# Shaping a nanobody against a Bacteroidota carrier domain

The target is a carrier domain-containing protein from Bacteroidota, possibly just one domain of it. The site is mostly helical, mixing acidic side chains with hydrophobic patches.

Target sequence: MTKDEIKAEIKGVIEPYVMQKELLDNLSDEIQLIGDLKINSAHVVDIVLDIEEKYDITIDDESINKMNTIGEAIEVILEKMKKD

Starting nanobody: EVQLVESGGGLVQPGGSLRLSCAASGFTSDGPNIIHWVRRAPGKGEELVARIYVRRGRTYYADSVKGRFTISADISKNTAYLQMNSLRVEDTAVYYCARLGFDEIDDRLYVYLDHWGQGTLVTVSS

Computed backbone of the complex, before any changes:
């Protein structure tokens, strides 16, 4: 899958957790899940679990710490999918 | 204050079974409660054995234990379990249960194992 395809899919995964939907109108790689999208920090872990299920991958604790922006999340997903 | 106490370790022959328990206190009903079983064999680093997302029931296992170990939780007793079957000499280690903690600093999430039990020794030997 391409980075653009994964970004589009991630938008759908995070949307239920974003209170102000207009924040999703222009997702660049630098957009922060908590700081920019205002996602509750407890829900970031739920997003990680939703991603694990969607792509059938395992995201370890160390990788969760590297998933604070859209771009970071895409890179972790790509890394974990390479073995498949 | 969160406290974790492991029990159930001991000496067992190869092919045998043991069940480890992790009694916990201080779990919150609102947050994700994620319990890890981590083991440390002599002269080796820490290995994640299994992880359970208690409220959602999602589990993960290291490849080395898949099909042999089962992690579970009983929320009403605040206890997690590790059922270890078909034990091998390579499973010999001190087994720790640990909770995944969460901090938010400068709008970034940081996760780490913030509470650990004191460990229970599992020895698999003829």
């Amino acid at each position: 899958m391409t980075k653009d395809e994964i970004k589009a899919e991630i938008k759908g995964v995070i949307e239920p957790y974003v209170m102000q939907k207009e924040l999703l109108d222009n997702l660049s790689d630098e957009i922060q899940l908590i700081g920019d999208l205002k996602i509750n920090s407890a829900h970031v872990v739920d997003i990680v679990l939703d991603i694990e299920e969607k792509y059938d991958i395992t995201i370890d604790d160390e990788s969760i710490n590297k998933m604070n922006t859209i771009g970071e999340a895409i890179e972790v997903i790509l890394e974990k999918m390479k073995k498949d | 204050e969160v406290q974790l106490v492991e029990s159930g370790g001991g000496l067992v022959q190869p092919g045998g079974s043991l069940r480890l328990s992790c009694a916990a206190s201080g779990f919150t009903s609102d947050g994700p409660n994620i319990i890890h079983w981590v083991r440390r064999a002599p002269g080796k680093g820490e290995e994640l054995v299994a992880r359970i997302y208690v409220r959602r029931g999602r589990t993960y296992y290291a490849d080395s234990v898949k099909g042999r170990f089962t992690i579970s939780a009983d929320i009403s007793k605040n206890t997690a379990y590790l059922q270890m079957n078909s034990l091998r000499v390579e499973d010999t280690a001190v087994y720790y249960c640990a909770r995944l903690g969460f901090d938010e600093i400068d709008d970034r999430l940081y996760v780490y194992l913030d509470h650990w039990g004191q460990g229970t020794l599992v020895t698999v030997s003829s």

All structures and binding outcomes here are computed predictions, not measurements. Numbering is sequential along each chain, with no antibody scheme.

## The CDR2 and CDR3 binding loops

What does Y53I/R58N/V111H do to the starting design, our first incumbent? Predicted affinity is lower, and the mutant cannot be placed reliably. In the incumbent, binder Tyr53 rests on target Leu49, Arg58 pairs with target Glu52, and Val111 lies against target Asp61 and Ile64. Any of the replacements could be responsible.

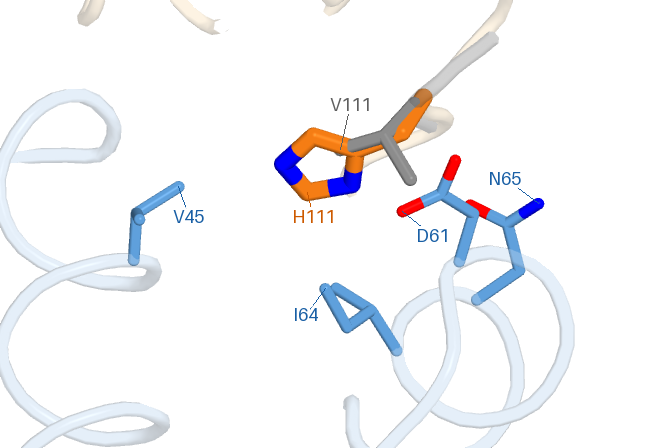
V111H, old side chain in gray and new in orange, with target Val45, Asp61, Ile64 and Asn65 in blue. Dashes in these pictures mark polar contacts in a single prediction; the discussion ignores those that don't recur across predictions.

How does Y53V/F102I/D103Y fare? The modelled interface improves, making this mutant the incumbent. Binder Val53 still meets target Leu49, Ile102 reaches target Ser41 as well as Val45, and Tyr103 grazes that serine, whereas the aspartate had no steady partner. Binder Pro32 also gains contact with target Leu49. Smaller hydrophobic side chains may let the loops settle closer.

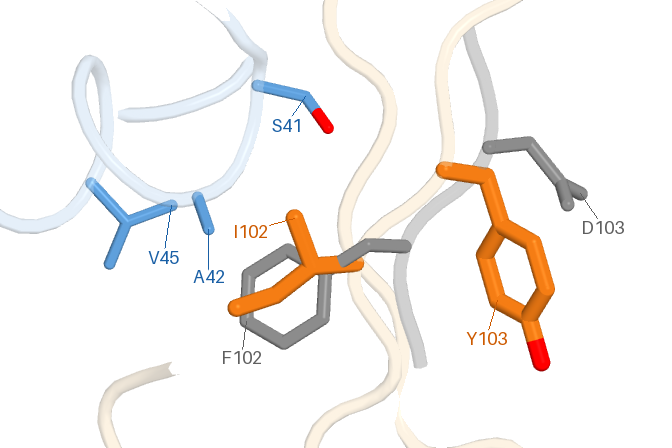
F102I/D103Y with target Ser41, Ala42 and Val45.

What about R56Y/R58N/V111Q? It is predicted to weaken binding greatly, and no dependable arrangement emerges. Neutral replacements cannot keep binder Arg56's salt bridges to target Asp46, Asp50 and Glu53, or Arg58's to target Glu52 and Asp56. That is a plausible cost, though making binder position 111 polar may also contribute.

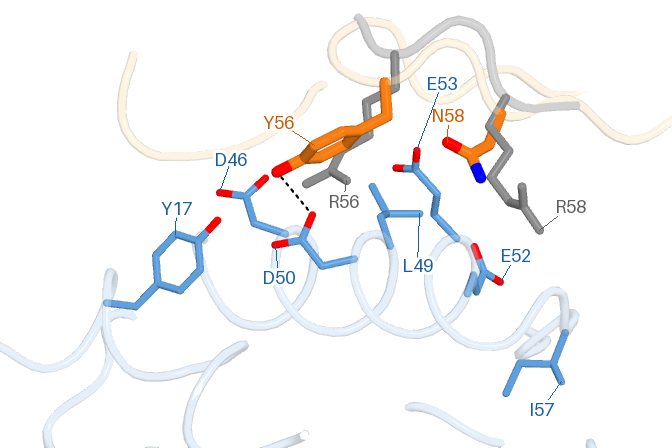
R56Y/R58N with target Asp46, Leu49, Asp50, Glu52 and Glu53.

Where does R56Y/D107N/L113K lead? The modelled interface deteriorates sharply. Binder Tyr56 only brushes target His43 and Asp46, and Asn107 keeps target Gly35 but loses Ile34. Binder Lys113 turns a faint contact with target Asp61 into a salt bridge, apparently too little compensation for those the arginine made.

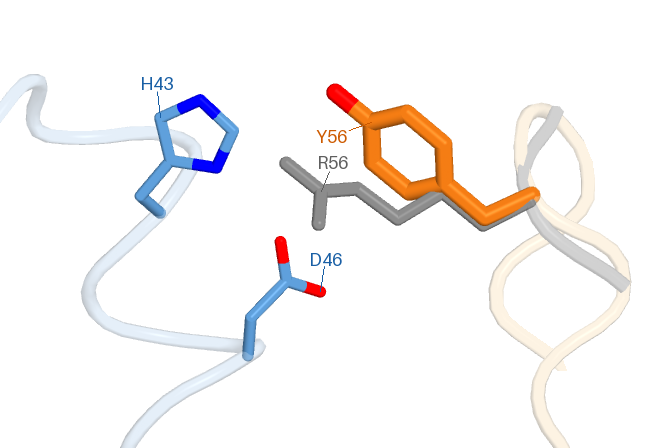
R56Y near target His43 and Asp46, with the old binder laid onto the new pose.

Does D107K alone make a difference? Predicted affinity is essentially unchanged, so the incumbent stays. The lysine also retains target Gly35 and gives up Ile34, suggesting that neither the lost contact nor the charge here matters much.

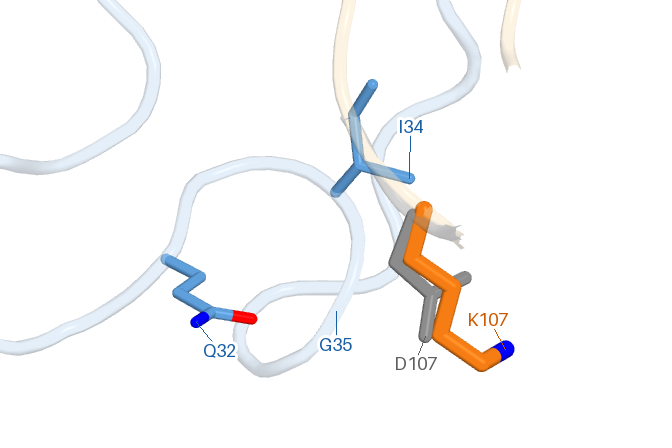
D107K with target Gln32, Ile34 and Gly35.

What follows from R51A/V53I/Y110L? Predicted affinity is much lower. Binder Ile53 still touches target Leu49, and Leu110 skims target Asn65 as the tyrosine did. Binder Ala51, however, loses the arginine's salt bridge to target Glu52 and hydrogen bond to the target Ile59 backbone, making it the likeliest cause.

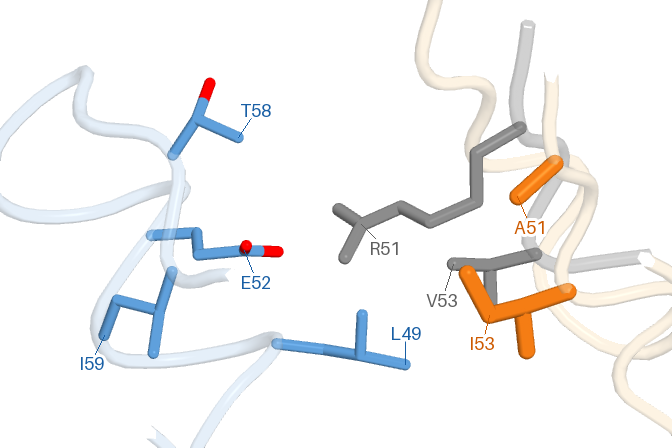
R51A/V53I with target Leu49, Glu52, Thr58 and Ile59.

## Along CDR3

How does L100Y/E104L/R108Y compare? The modelled interface deteriorates. Binder Tyr100 adds target Ile64 to its Asp61 contact, Leu104 shifts from target Ile34 to Ser41, and Tyr108 keeps target Asn68 while hydrogen bonding to Gln32. Yet binder His36 loses its hydrogen bond to target Asp61, and Pro32 leaves target Leu49, so the new contacts may displace better ones.

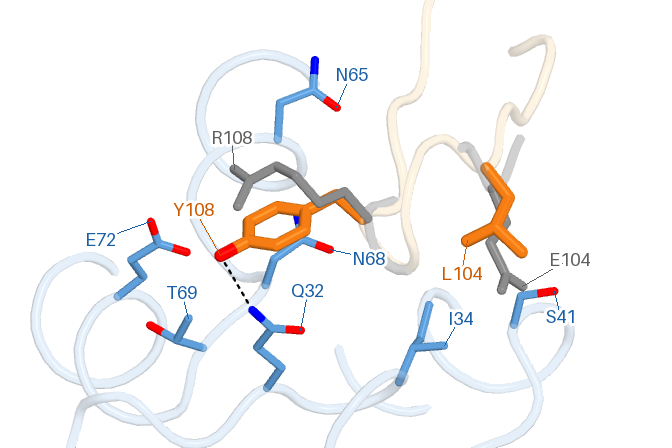
E104L/R108Y with target Gln32, Ile34, Ser41 and Asn68.

And V53L/Y103D/D107G? This mutant is predicted to weaken binding substantially. Binder Leu53 stays on target Leu49, but binder Pro32 and Arg56 both lose it, perhaps through crowding. Binder Asp103 drops the light touch on target Ser41, and Gly107, lacking a side chain, only skims target Ile34, Gly35 and their neighbours.

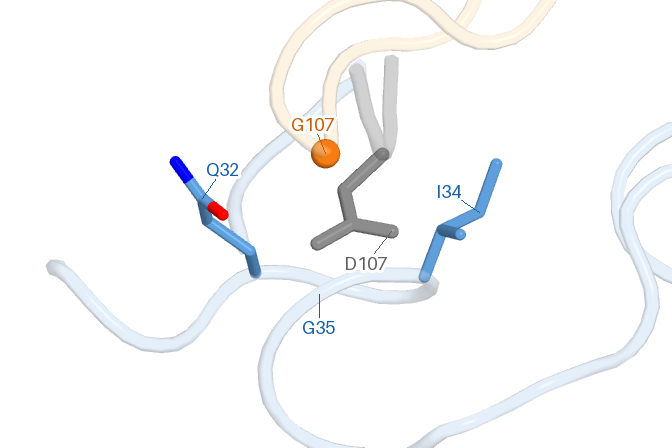
D107G with target Gln32, Ile34 and Gly35.

What happens with L100G/V111L/L113H? Predicted affinity is far lower, and the binder's position becomes uncertain. All three original side chains sit by target Asp61, with binder Leu113 touching only lightly. Reshaping them together may spoil a close fit.

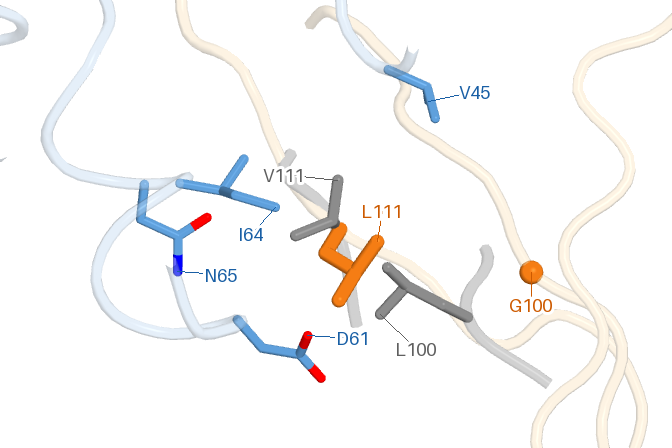
L100G/V111L with target Val45, Asp61, Ile64 and Asn65.

## CDR2 and the interface rim

What is the effect of R55E? It is predicted to strengthen binding and joins the incumbent. Neither side chain contacts the target steadily, although binder Pro32 now reaches target Asp46. The effect seems indirect, and the contacts do not explain why a negative charge helps beside an acidic site.

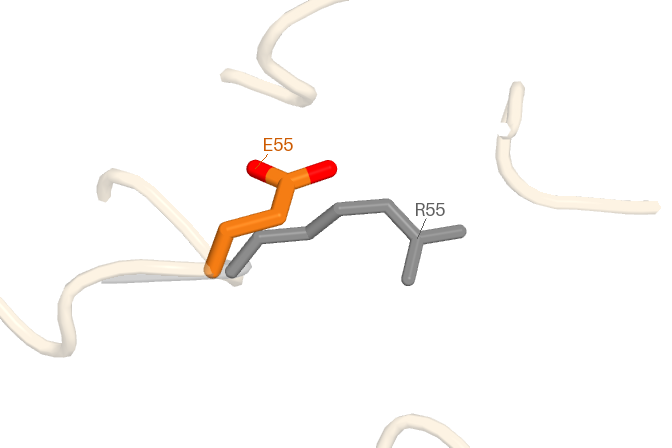
R55E, with no target residue close enough to draw.

What if V53Y restores the original tyrosine? Predicted affinity is lower, so valine stays. Both touch target Leu49, and the mutant regains a salt bridge from binder Arg51 to target Asp61. But binder Pro32 loses target Asp46 and Leu49, and Arg56 loses its hydrogen bond to the target Asp46 backbone. This lone replacement suggests that bulk here disturbs neighbouring contacts.

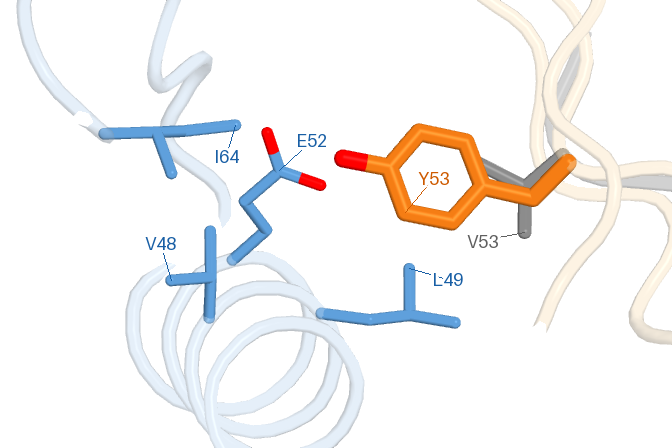
V53Y with target Val48, Leu49, Glu52 and Ile64.

How does T28S/E104D/Y110R turn out? The modelled interface improves, and all three replacements carry forward. Like their predecessors, binder Ser28 has no steady partner, Asp104 lies against target Ile34, and Arg110 grazes target Asn65. Binder Asp107 picks up contact with target Ile34, but such a small shift leaves the gain largely unexplained.

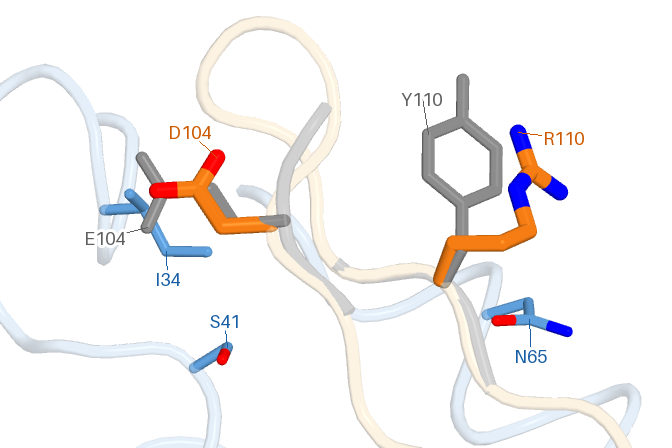
E104D/Y110R with target Ile34, Ser41 and Asn65.

## Around target Ser41

What comes of L100K/I102L/R108L? Predicted affinity is much lower, with no trustworthy model of the complex. In the incumbent, Leu100 meets target Asp61, Ile102 covers target Ser41 and Val45, and Arg108 rests on target Asn68. Shape may matter more here than offering the aspartate a positive charge, but the replacements cannot be separated.

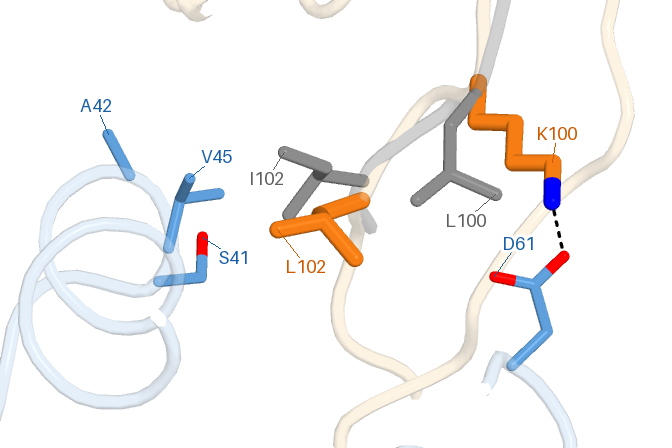
L100K/I102L with target Ser41, Ala42, Val45 and Asp61.

Does Y103T change anything? The modelled interface deteriorates. Threonine brushes target Ser41 just as tyrosine does, but binder Asp104 loses target Ile34. The aromatic ring may help hold the loop in shape despite making little contact itself.

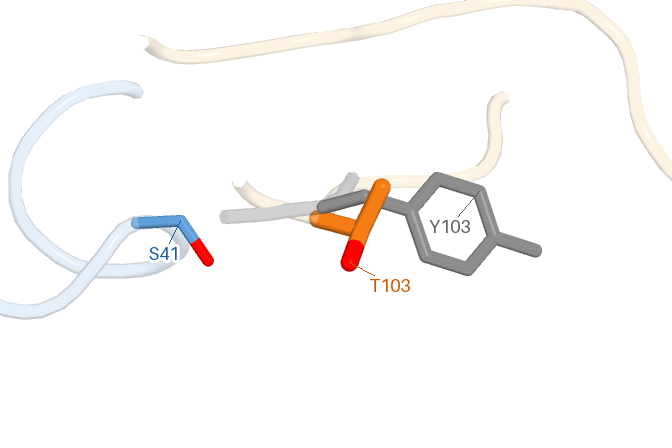
Y103T with target Ser41.

## The acidic helix and the patch around target Ile64

How does the design respond to R56T/R58W/L113H? Predicted affinity is far lower, and the binding geometry is unresolved. The incumbent's Arg56 and Arg58 form salt bridges with target Asp46, Asp50, Glu52 and Glu53 between them. Threonine and tryptophan cannot, which probably matters more than the change at the binder's peripheral Leu113.

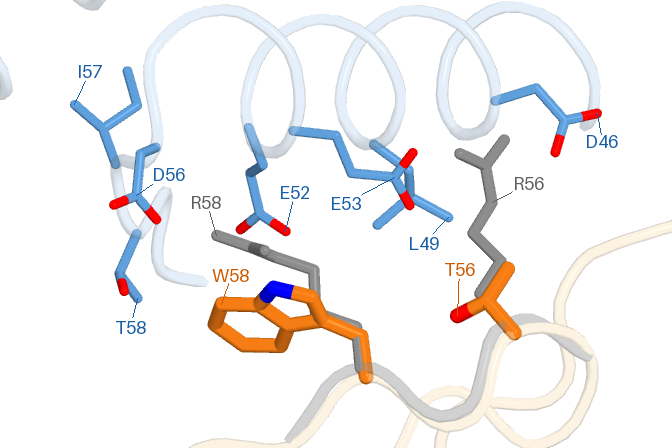
R56T/R58W laid onto the earlier design's pose, with target Asp46, Leu49, Glu52 and Glu53.

What does P32F/R56H/V111H bring? The modelled interface deteriorates severely, leaving no reliable contacts to inspect. In the incumbent, Pro32 nestles among target Ala42, Val45, Asp46 and Leu49, and Val111 against target Asp61 and Ile64. Aromatic rings may not fit either spot, and a mostly neutral histidine is a poor stand-in for binder Arg56.

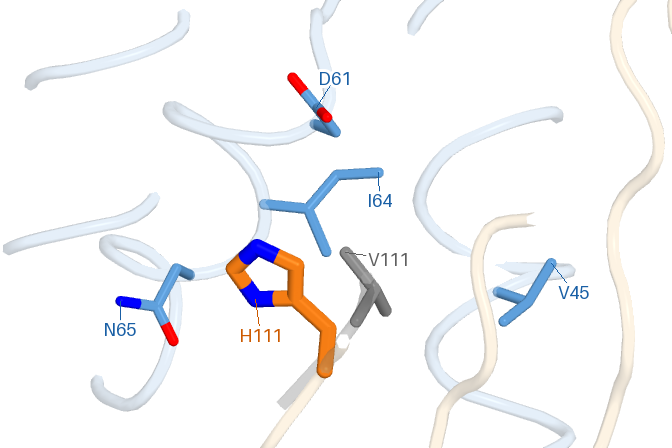
V111H with target Val45, Asp61, Ile64 and Asn65.

How about L109Q/R110N/V111Q? It is predicted to weaken binding greatly, and the mutant finds no convincing placement. Binder Arg110 only skims the target, but Leu109 covers target Ser41, Val44 and Val45, and Val111 meets target Ile64. Polar glutamines probably suit these largely hydrophobic surfaces poorly.

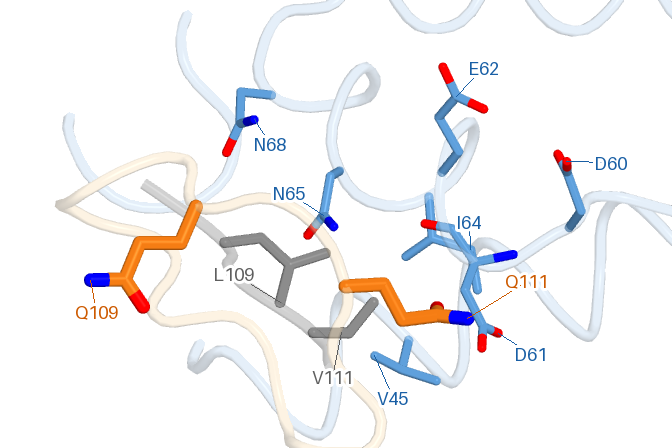
L109Q/V111Q laid onto the earlier design's pose, with target Val45, Asp61, Ile64, Asn65 and Asn68.

## What this target wants

The best design combines T28S/Y53V/R55E/F102I/D103Y/E104D/Y110R, and its predicted affinity is much higher than the starting nanobody's.

Final sequence: EVQLVESGGGLVQPGGSLRLSCAASGFSSDGPNIIHWVRRAPGKGEELVARIVVERGRTYYADSVKGRFTISADISKNTAYLQMNSLRVEDTAVYYCARLGIYDIDDRLRVYLDHWGQGTLVTVSS

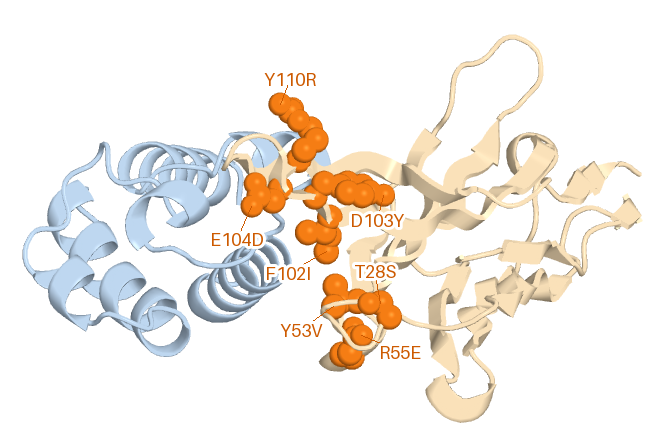
The final complex, target in pale blue and binder in pale orange, with side chains that differ from the start as orange spheres.

The predictions favor arginines at binder positions 51, 56 and 58, facing the target's acidic stretch from Asp46 to Glu53. They also favor nonaromatic hydrophobic residues: binder Pro32, Val53, Ile102 and Leu109 around target Val45 and Leu49, and binder Leu100 and Val111 by target Asp61. Hydrogen bonds complete the fit, from binder His36 to target Asp61 and from the backbones of binder Leu109 and Val111 to target Asn68 and Asn65.

Single replacements give the clearest preferences in the binder: valine over tyrosine at 53, glutamate over arginine at 55, tyrosine over threonine at 103, and either aspartate or lysine at 107. Combined mutants argue, less directly, against removing the three arginines, making 109 or 111 polar, or adding bulk that dislodges Pro32.